The starting design is an antibody Fv modelled against a mostly helical surface of a crAss001_48 related protein from Limosilactobacillus.

Target: MIKENEPDYIKRMHEELDMLGLRIEKLKAFYNTRYMRRLPEFTCYLMKKQLKLMKAYQETLKLRIKYEESEVKEHEESTGE

Starting design: VH: QVQLQESGPGLVKPSETLSLTCTVSGFSVSSYSHHWVRQAPGKGLEWLGVILRSGGTKYNTPFTSRLTISVDTSKNQFSLKLSSVTAADTAVYYCARDHITALDHWGQGTLVTVSS VL: EIVLTQSPDFQSVTPKEKVTITCRASQSVSSNLHWYQQKPDQSPKLLIKHATTLESGIPSRFSGSGSGTDFTLTINSLEAEDAATYYCQQSDSLPWTFGQGTKLEIK

Modelled complex:
């Protein structure tokens, strides 16, 4: 049995990743649903830019989680040998 | 060691509900997001849906009205229910663990046949 | 929905040769592309995650490259045990989707 003693900050990063993913999907849905009817051109531009920035944050957050998890595992291996 | 194992009936009648359970060991079911994926005989892989660490669920579009994924943390399990099945739902069903959006561990799969 | 198209669908290969399998996405998936190996009557096994990262325990003859829409899985010196079907899968957008698979056989 692997003990799940995950540091709080890593747990919060995973929660942020989940929520960010849901927000990205919601924004995609709004863009696809409402783009054709009523949105001003500048609003569409800003929503598209927002989506790009959220995706970039998502990629960075995945890397942060990967890095921090590897640091925790290395610490446990060096102290729990 | 990390393990996932599907269990449930291998034969389900048309119009009934297909119900499967994935028992995980070597980790807590609540520490990862989990997915169901199926594979019709001789065909490719089809993503069905996910239950997130938070308990939220997302389903592939054709299944949104028929599919329920749930988790039971006290039993270290998550489950799939697919209602109103037809012969098209005959497949090997896999459960899989999600780590940073990669499916890093899979169950062995269980064949479910929908037949009269 | 993002469609992943693999090439070739099937390939028969001599041991020790280099094998290249491609996956093209219908729109950018950034690096959110993963490769799985599935041997007959077995579950898929993760080989490469996030386009280029070799999963722990996978032989170094496997490598992945690409980003955006064009991705490649490479087996640098084919072993007999590598006969399997290979799938790419994207996790950039819901629903998650798989390529149609590439079946690899040994001559």
């Amino acid at each position: 049995m692997i003990k799940e003693n995950e540091p709080d900050y890593i747990k919060r990063m995973h929660e942020e990743l989940d929520m960010l993913g849901l927000r990205i999907e919601k924004l995609k849905a709004f863009y696809n649903t409402r783009y054709m009817r009523r949105l001003p051109e500048f609003t569409c531009y800003l929503m598209k830019k927002q989506l790009k920035l959220m995706k970039a944050y998502q990629e960075t957050l995945k890397l942060r989680i990967k890095y921090e998890e590897s640091e925790v595992k290395e610490h446990e291996e060096s102290t729990g040998e | 060691q990390v393990q996932l194992q599907e269990s449930g009936p291998g034969l389900v009648k048309p119009s009934e509900t297909l119900s499967l359970t994935c028992t995980v060991s070597g980790f807590s079911v609540s520490s990862y997001s989990h997915h169901w994926v199926r594979q019709a005989p001789g065909k490719g892989l089809e993503w069905l849906g996910v239950i997130l660490r938070s308990g939220g669920t997302k389903y592939n579009t054709p299944f949104t009205s028929r599919l329920t994924i749930s988790v039971d943390t006290s039993k270290n399990q998550f489950s799939l229910k697919l209602s109103s099945v037809t012969a098209a739902d005959t497949a090997v069903y896999y459960c899989a663990r999600d780590h940073i959006t990669a499916l890093d561990h899979w169950g062995q799969g269980t064949l479910v046949t929908v037949s009269s | 929905e993002i469609v992943l198209t693999q090439s070739p669908d099937f390939q028969s290969v001599t041991p020790k040769e280099k094998v290249t399998i491609t996956c093209r996405a219908s729109q950018s998936v950034s690096s959110n592309l993963h490769w799985y190996q599935q041997k007959p009557d077995q579950s898929p096994k993760l080989l490469i995650k996030h386009a280029t990262t070799l999963e722990s325990g996978i032989p170094s003859r496997f490598s992945g490259s690409g980003s955006g829409t064009d991705f490649t899985l490479t087996i640098n010196s084919l072993e007999a045990e590598d006969a399997a079907t290979y799938y790419c899968q994207q996790s950039d957008s819901l629903p998650w989707t798989f390529g149609q698979g590439t079946k690899l056989e040994i001559k």

Every structure and binding outcome here comes from computation rather than experiment. Numbering is sequential along each chain.

Heavy-chain Leu52 and Arg53, in CDR-H2, cover the target's His14, Asp18 and Leu22. CDR-H3 lies along the target helix from Lys62 to Glu69. The light chain meets the target's Glu59 and Lys62 through CDR-L1, and its Glu25, Lys28 and Lys55 through CDR-L3. This design begins as the current lead.

## Heavy-chain R53G

Heavy-chain Arg53 forms a salt bridge with target Glu6, and both rests against and hydrogen-bonds to target His14. Is R53G likely to strengthen binding?

Prediction: No, it probably weakens it greatly. The candidate cannot be placed reliably on the target, presumably because glycine has no side chain to replace those contacts.

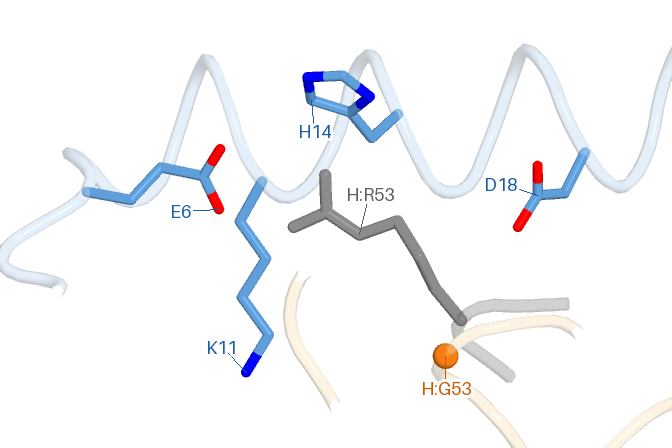
Heavy-chain R53G, with the old side chain gray, the new residue orange, and target Glu6, Lys11, His14 and Asp18 blue. Each close-up shows one of several predicted models, with close polar atoms joined by dashes; the text follows the consensus of the predictions, so the two can differ.

## Heavy-chain S54N

Heavy-chain Ser54 only grazes target Asp18. Could S54N weaken the interaction?

Prediction: Unlikely; it should stay similar. Asn54 brushes target Met19, and heavy-chain Arg53 moves its salt bridge from target Glu6 to Asp18. Position 54 appears peripheral, and the substitution is not kept.

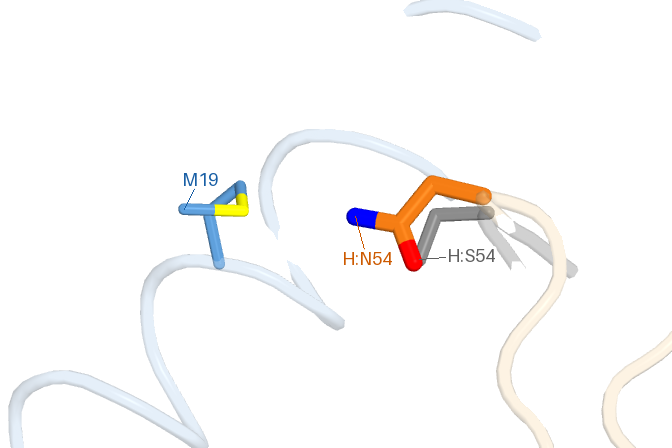
Heavy-chain S54N beside target Met19.

## Heavy-chain L52Y/R53N

Heavy-chain Leu52 lies against target Asp18 and Leu22, while its neighbour Arg53 holds target Glu6 and His14. What does L52Y/R53N do to binding?

Prediction: It weakens binding sharply, and no dependable pose emerges. Asparagine lacks arginine's reach and charge, a plausible cause, though this candidate alone cannot separate the two substitutions.

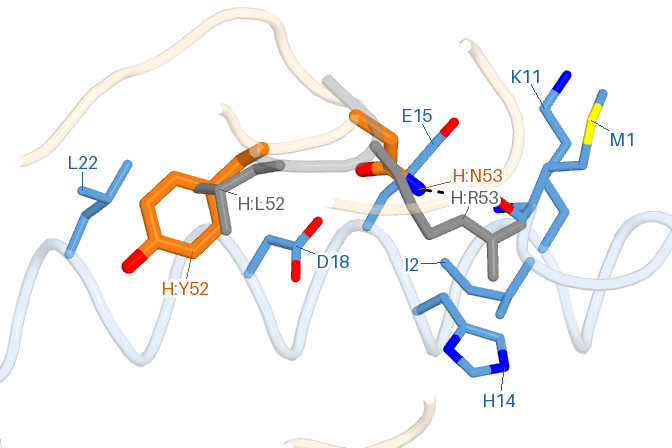
Heavy-chain L52Y/R53N with target residues including His14, Asp18 and Leu22.

## Heavy-chain L52N, light-chain T53S

Heavy-chain Leu52 covers target Asp18 and Leu22, whereas light-chain Thr53 hardly reaches target Lys66. Is L52N/T53S likely to strengthen binding?

Prediction: No, it probably weakens it a great deal. The binding arrangement becomes uncertain. Losing a nonpolar partner for Leu22 seems a likelier cause than the mild light-chain change.

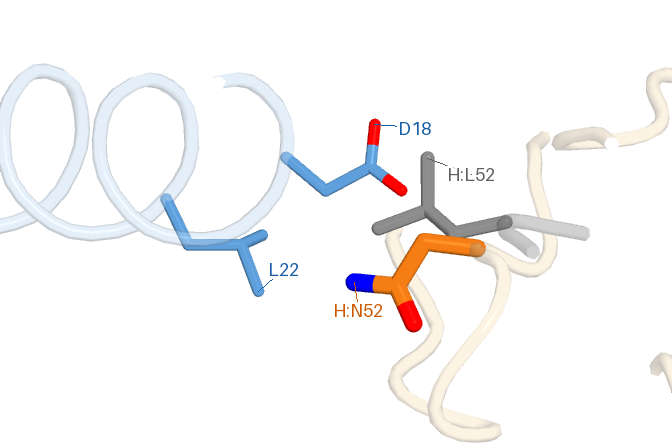
Heavy-chain L52N with target Asp18 and Leu22.

## Heavy-chain L52Y, light-chain S30E

Heavy-chain Leu52 still rests on target Asp18 and Leu22, and light-chain Ser30 has no consistent partner. Could L52Y/S30E weaken the interaction?

Prediction: Unlikely; it should strengthen it. Tyr52 covers the same residues, and heavy-chain Ser33 gains a hydrogen bond to Asp18. Glu30 sits near the like charge of target Glu59, so the broad aromatic ring is the more plausible benefit, though neither substitution is tested alone. This candidate becomes the current lead.

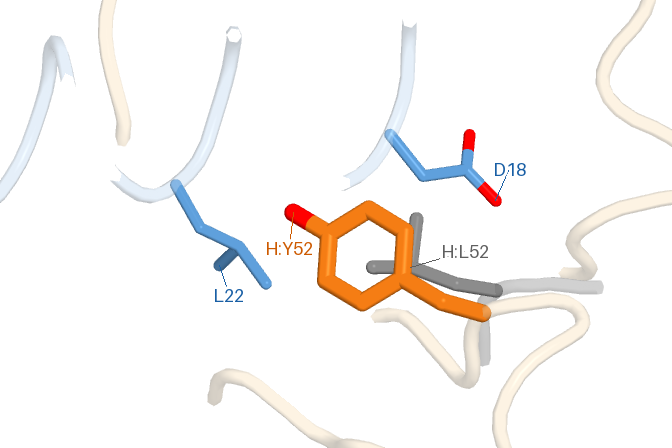
Heavy-chain L52Y with target Asp18 and Leu22.

## Heavy-chain Y52T/H99N

Heavy-chain Tyr52 lies over target Asp18 and Leu22, and heavy-chain His99 touches and hydrogen-bonds to target Glu69. What does Y52T/H99N do to binding?

Prediction: It weakens binding severely, leaving no trustworthy pose. Both replacements are smaller and may fall short of their partners, so either could be responsible.

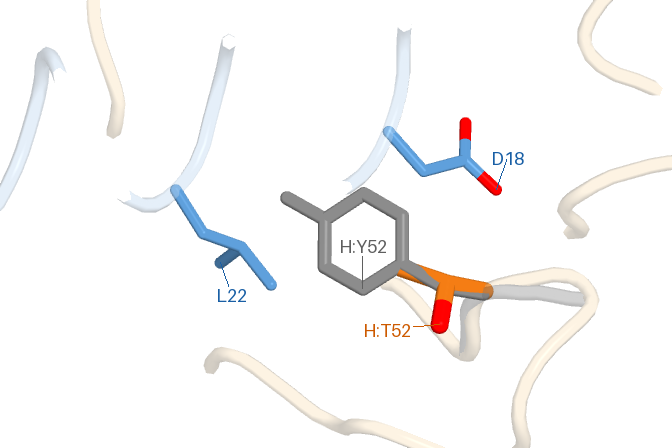
Heavy-chain Y52T with target Asp18 and Leu22.

## Heavy-chain Y52N, light-chain E30D

Heavy-chain Tyr52 contacts target Asp18 and Leu22, while light-chain Glu30 lies near target Glu59. Is Y52N/E30D likely to strengthen binding?

Prediction: No, it probably makes it far weaker, and the Fv finds no clear seat. Every candidate with a small polar residue at heavy-chain 52 fares badly. That suggests a need for bulk and nonpolar surface, although each also carries a second substitution.

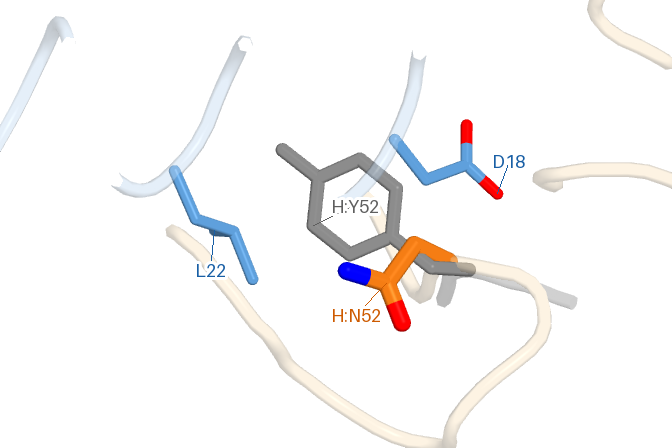
Heavy-chain Y52N with target Asp18 and Leu22.

## Light-chain D92H/L94K

Light-chain Asp92 forms salt bridges with target Lys28 and Lys55, and light-chain Leu94 leans on target Glu25. Their backbones hydrogen-bond to Lys28 and Glu25, respectively. Could D92H/L94K weaken the interaction?

Prediction: Yes, it likely weakens it greatly. The new contacts are too uncertain to read. Removing an acid and adding a positive charge near two lysines may turn attraction into repulsion.

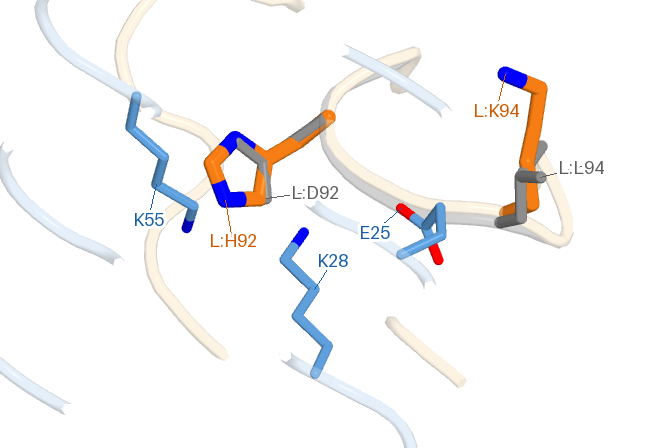
Light-chain D92H/L94K with target Glu25, Lys28 and Lys55.

## Heavy-chain I100E

Heavy-chain Ile100 nestles among target Lys62, Ile65 and Lys66. What does I100E do to binding?

Prediction: It weakens binding drastically, with no reliable placement. Lysines offer long hydrocarbon stems as well as charged tips. Together with Ile65, these probably form a nonpolar patch where burying a carboxylate is costly.

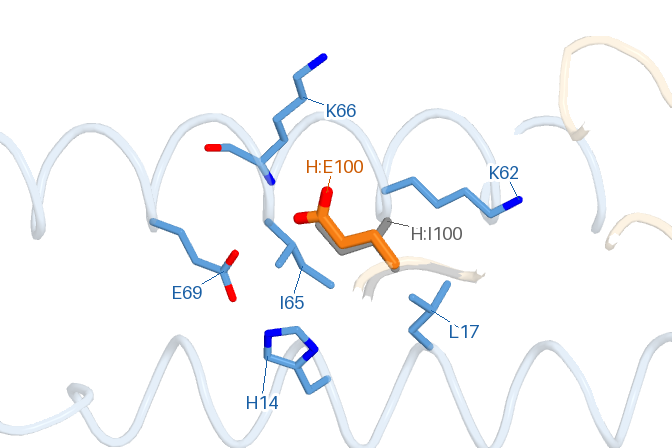
Heavy-chain I100E with target residues including Lys62, Ile65 and Lys66.

## Heavy-chain R53K

In the current lead, heavy-chain Arg53 lies against target His14 and hydrogen-bonds to it. Is R53K likely to strengthen binding?

Prediction: No, it probably weakens it sharply. As in the glycine and asparagine candidates, no convincing pose appears. Lysine keeps the charge, so arginine's flat guanidinium group and its hydrogen-bonding geometry seem to matter.

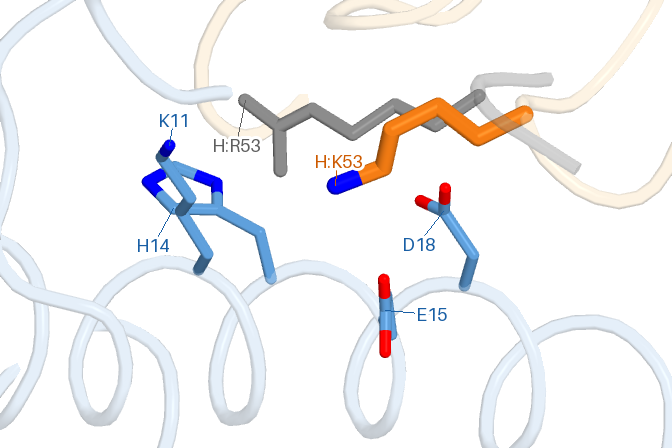
Heavy-chain R53K with target Lys11, His14, Glu15 and Asp18.

## Heavy-chain H99G, light-chain S93R

Heavy-chain His99 hydrogen-bonds to target Glu69, and light-chain Ser93 to target Lys28. Could H99G/S93R weaken the interaction?

Prediction: Yes, it likely weakens it severely, and the complex is poorly defined. Glycine gives up histidine's contact and may loosen the loop, while arginine would bring positive charge toward Lys28. Either or both may contribute.

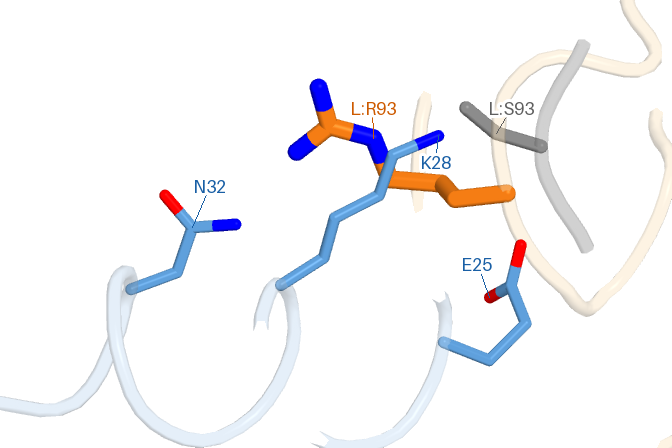
Light-chain S93R with the target's Glu25, Lys28 and Asn32.

## Heavy-chain I100V

Heavy-chain Ile100 spans target Lys62, Ile65 and Lys66. What does I100V do to binding?

Prediction: It weakens binding, though less than glutamate does. Val100 still meets Lys62 and Ile65 but misses Lys66. One carbon smaller, it apparently fills the patch less well.

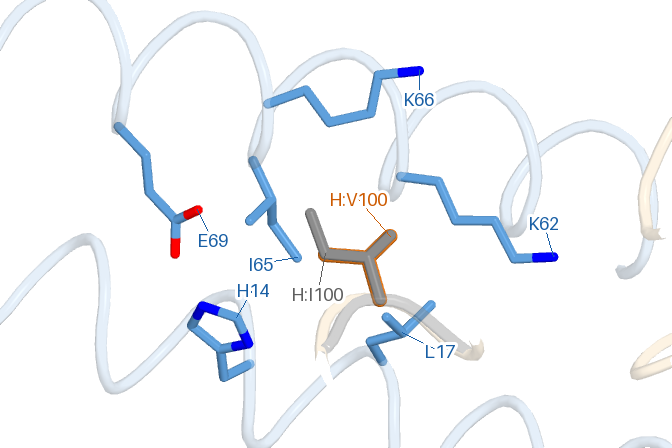
Heavy-chain I100V with target residues including Lys62, Ile65 and Lys66.

## Heavy-chain S33V

Heavy-chain Ser33, in CDR-H1, hydrogen-bonds to target Asp18. Is S33V likely to strengthen binding?

Prediction: Yes, likely. Val33 only skims Asp18, which now forms a salt bridge with heavy-chain Arg53. Removing the hydroxyl may free the aspartate for a charged partner. The substitution joins the current lead.

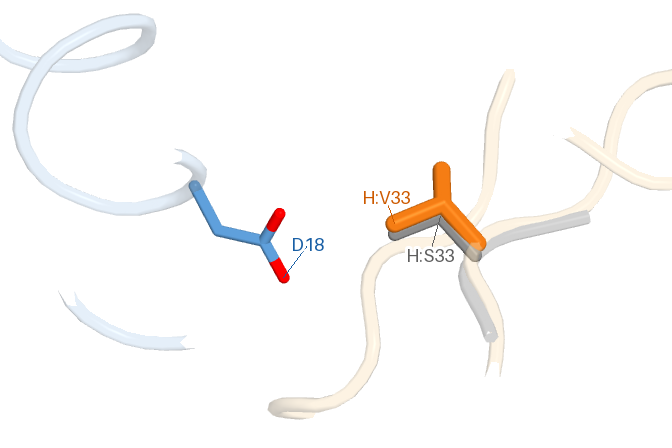
Heavy-chain S33V beside target Asp18.

## Heavy-chain T101E, light-chain T53E

Heavy-chain Thr101 makes only glancing contact with target Lys62, as light-chain Thr53 does with target Lys66. Could T101E/T53E weaken the interaction?

Prediction: Unlikely; it should strengthen it. Glu101 lies along Lys62 and forms a salt bridge with it, while Glu53 forms one with Lys66. The longer, acidic side chains appear to reach the lysines' charged tips. Their separate contributions are unclear, and both enter the current lead.

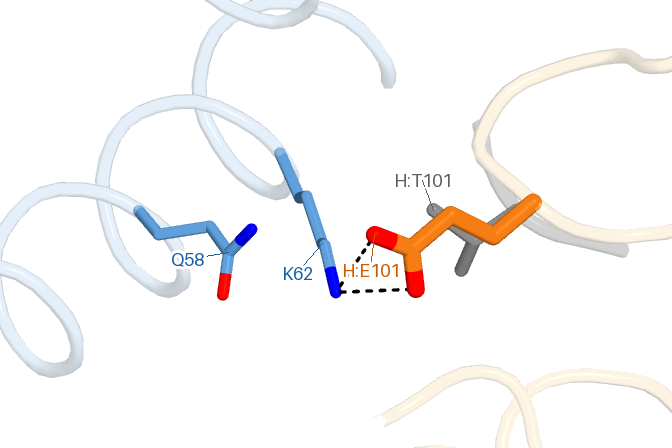
Heavy-chain T101E with target Gln58 and Lys62.

## Heavy-chain I100V, light-chain E53T

Heavy-chain Ile100 rests on target Lys62, Ile65 and Lys66, and light-chain Glu53 pairs with Lys66. What does I100V/E53T do to binding?

Prediction: It weakens binding. Val100 retains only Lys62, Thr53 offers Lys66 a hydrogen bond in place of the salt bridge, and light-chain His50 no longer sits against that lysine. A looser hold on this helix probably explains the loss, and neither substitution is kept.

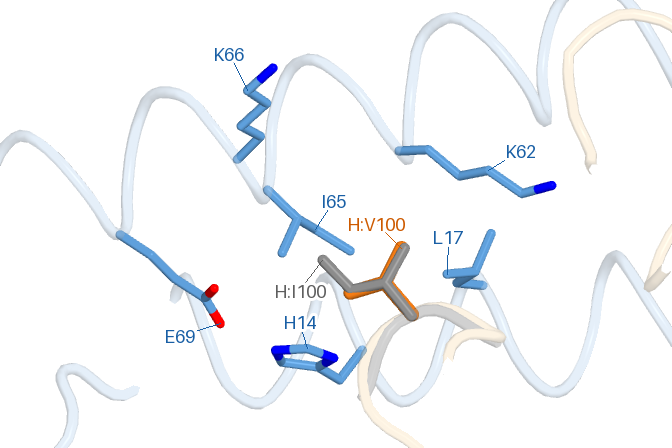
Heavy-chain I100V with target residues including Lys62, Ile65 and Lys66.

## What this target wants

The best design overall carries heavy-chain S33V/L52Y/T101E and light-chain S30E/T53E. It is predicted to bind far better than the start, with moderate confidence in the modelled interface.

Final design: VH: QVQLQESGPGLVKPSETLSLTCTVSGFSVSSYVHHWVRQAPGKGLEWLGVIYRSGGTKYNTPFTSRLTISVDTSKNQFSLKLSSVTAADTAVYYCARDHIEALDHWGQGTLVTVSS VL: EIVLTQSPDFQSVTPKEKVTITCRASQSVESNLHWYQQKPDQSPKLLIKHATELESGIPSRFSGSGSGTDFTLTINSLEAEDAATYYCQQSDSLPWTFGQGTKLEIK

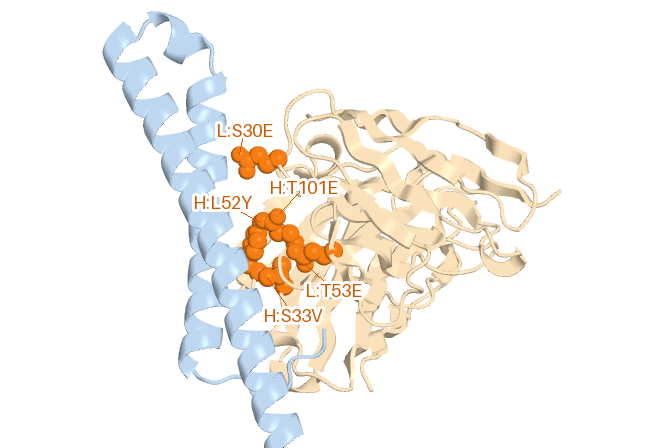
The final complex, with the target pale blue, the binder pale orange, and side chains that differ from the start as orange spheres.

Around target His14, Asp18 and Leu22, the predictions favor a bulky residue such as tyrosine at heavy-chain 52, arginine specifically at 53, and valine over serine at 33. Heavy-chain Lys58 also rests on Leu22.

From target Lys62 to Glu69, they favor a nonpolar centre with acidic edges: heavy-chain Ile100, flanked by heavy-chain Glu101 and light-chain Glu53. Heavy-chain His99 and light-chain Asn32 and His50 add supporting contacts.

Facing target Glu25, Lys28 and Lys55, they favor keeping the light chain's acidic Asp92, small polar Ser93 and nonpolar Leu94, although the evidence comes only from paired substitutions. Light-chain Glu30 has no demonstrated benefit of its own.

The predictions argue against small polar residues at heavy-chain 52, replacing heavy-chain Arg53 even with lysine, a smaller or acidic residue at heavy-chain 100 and, more tentatively, shrinking heavy-chain His99 or adding positive charge to CDR-L3.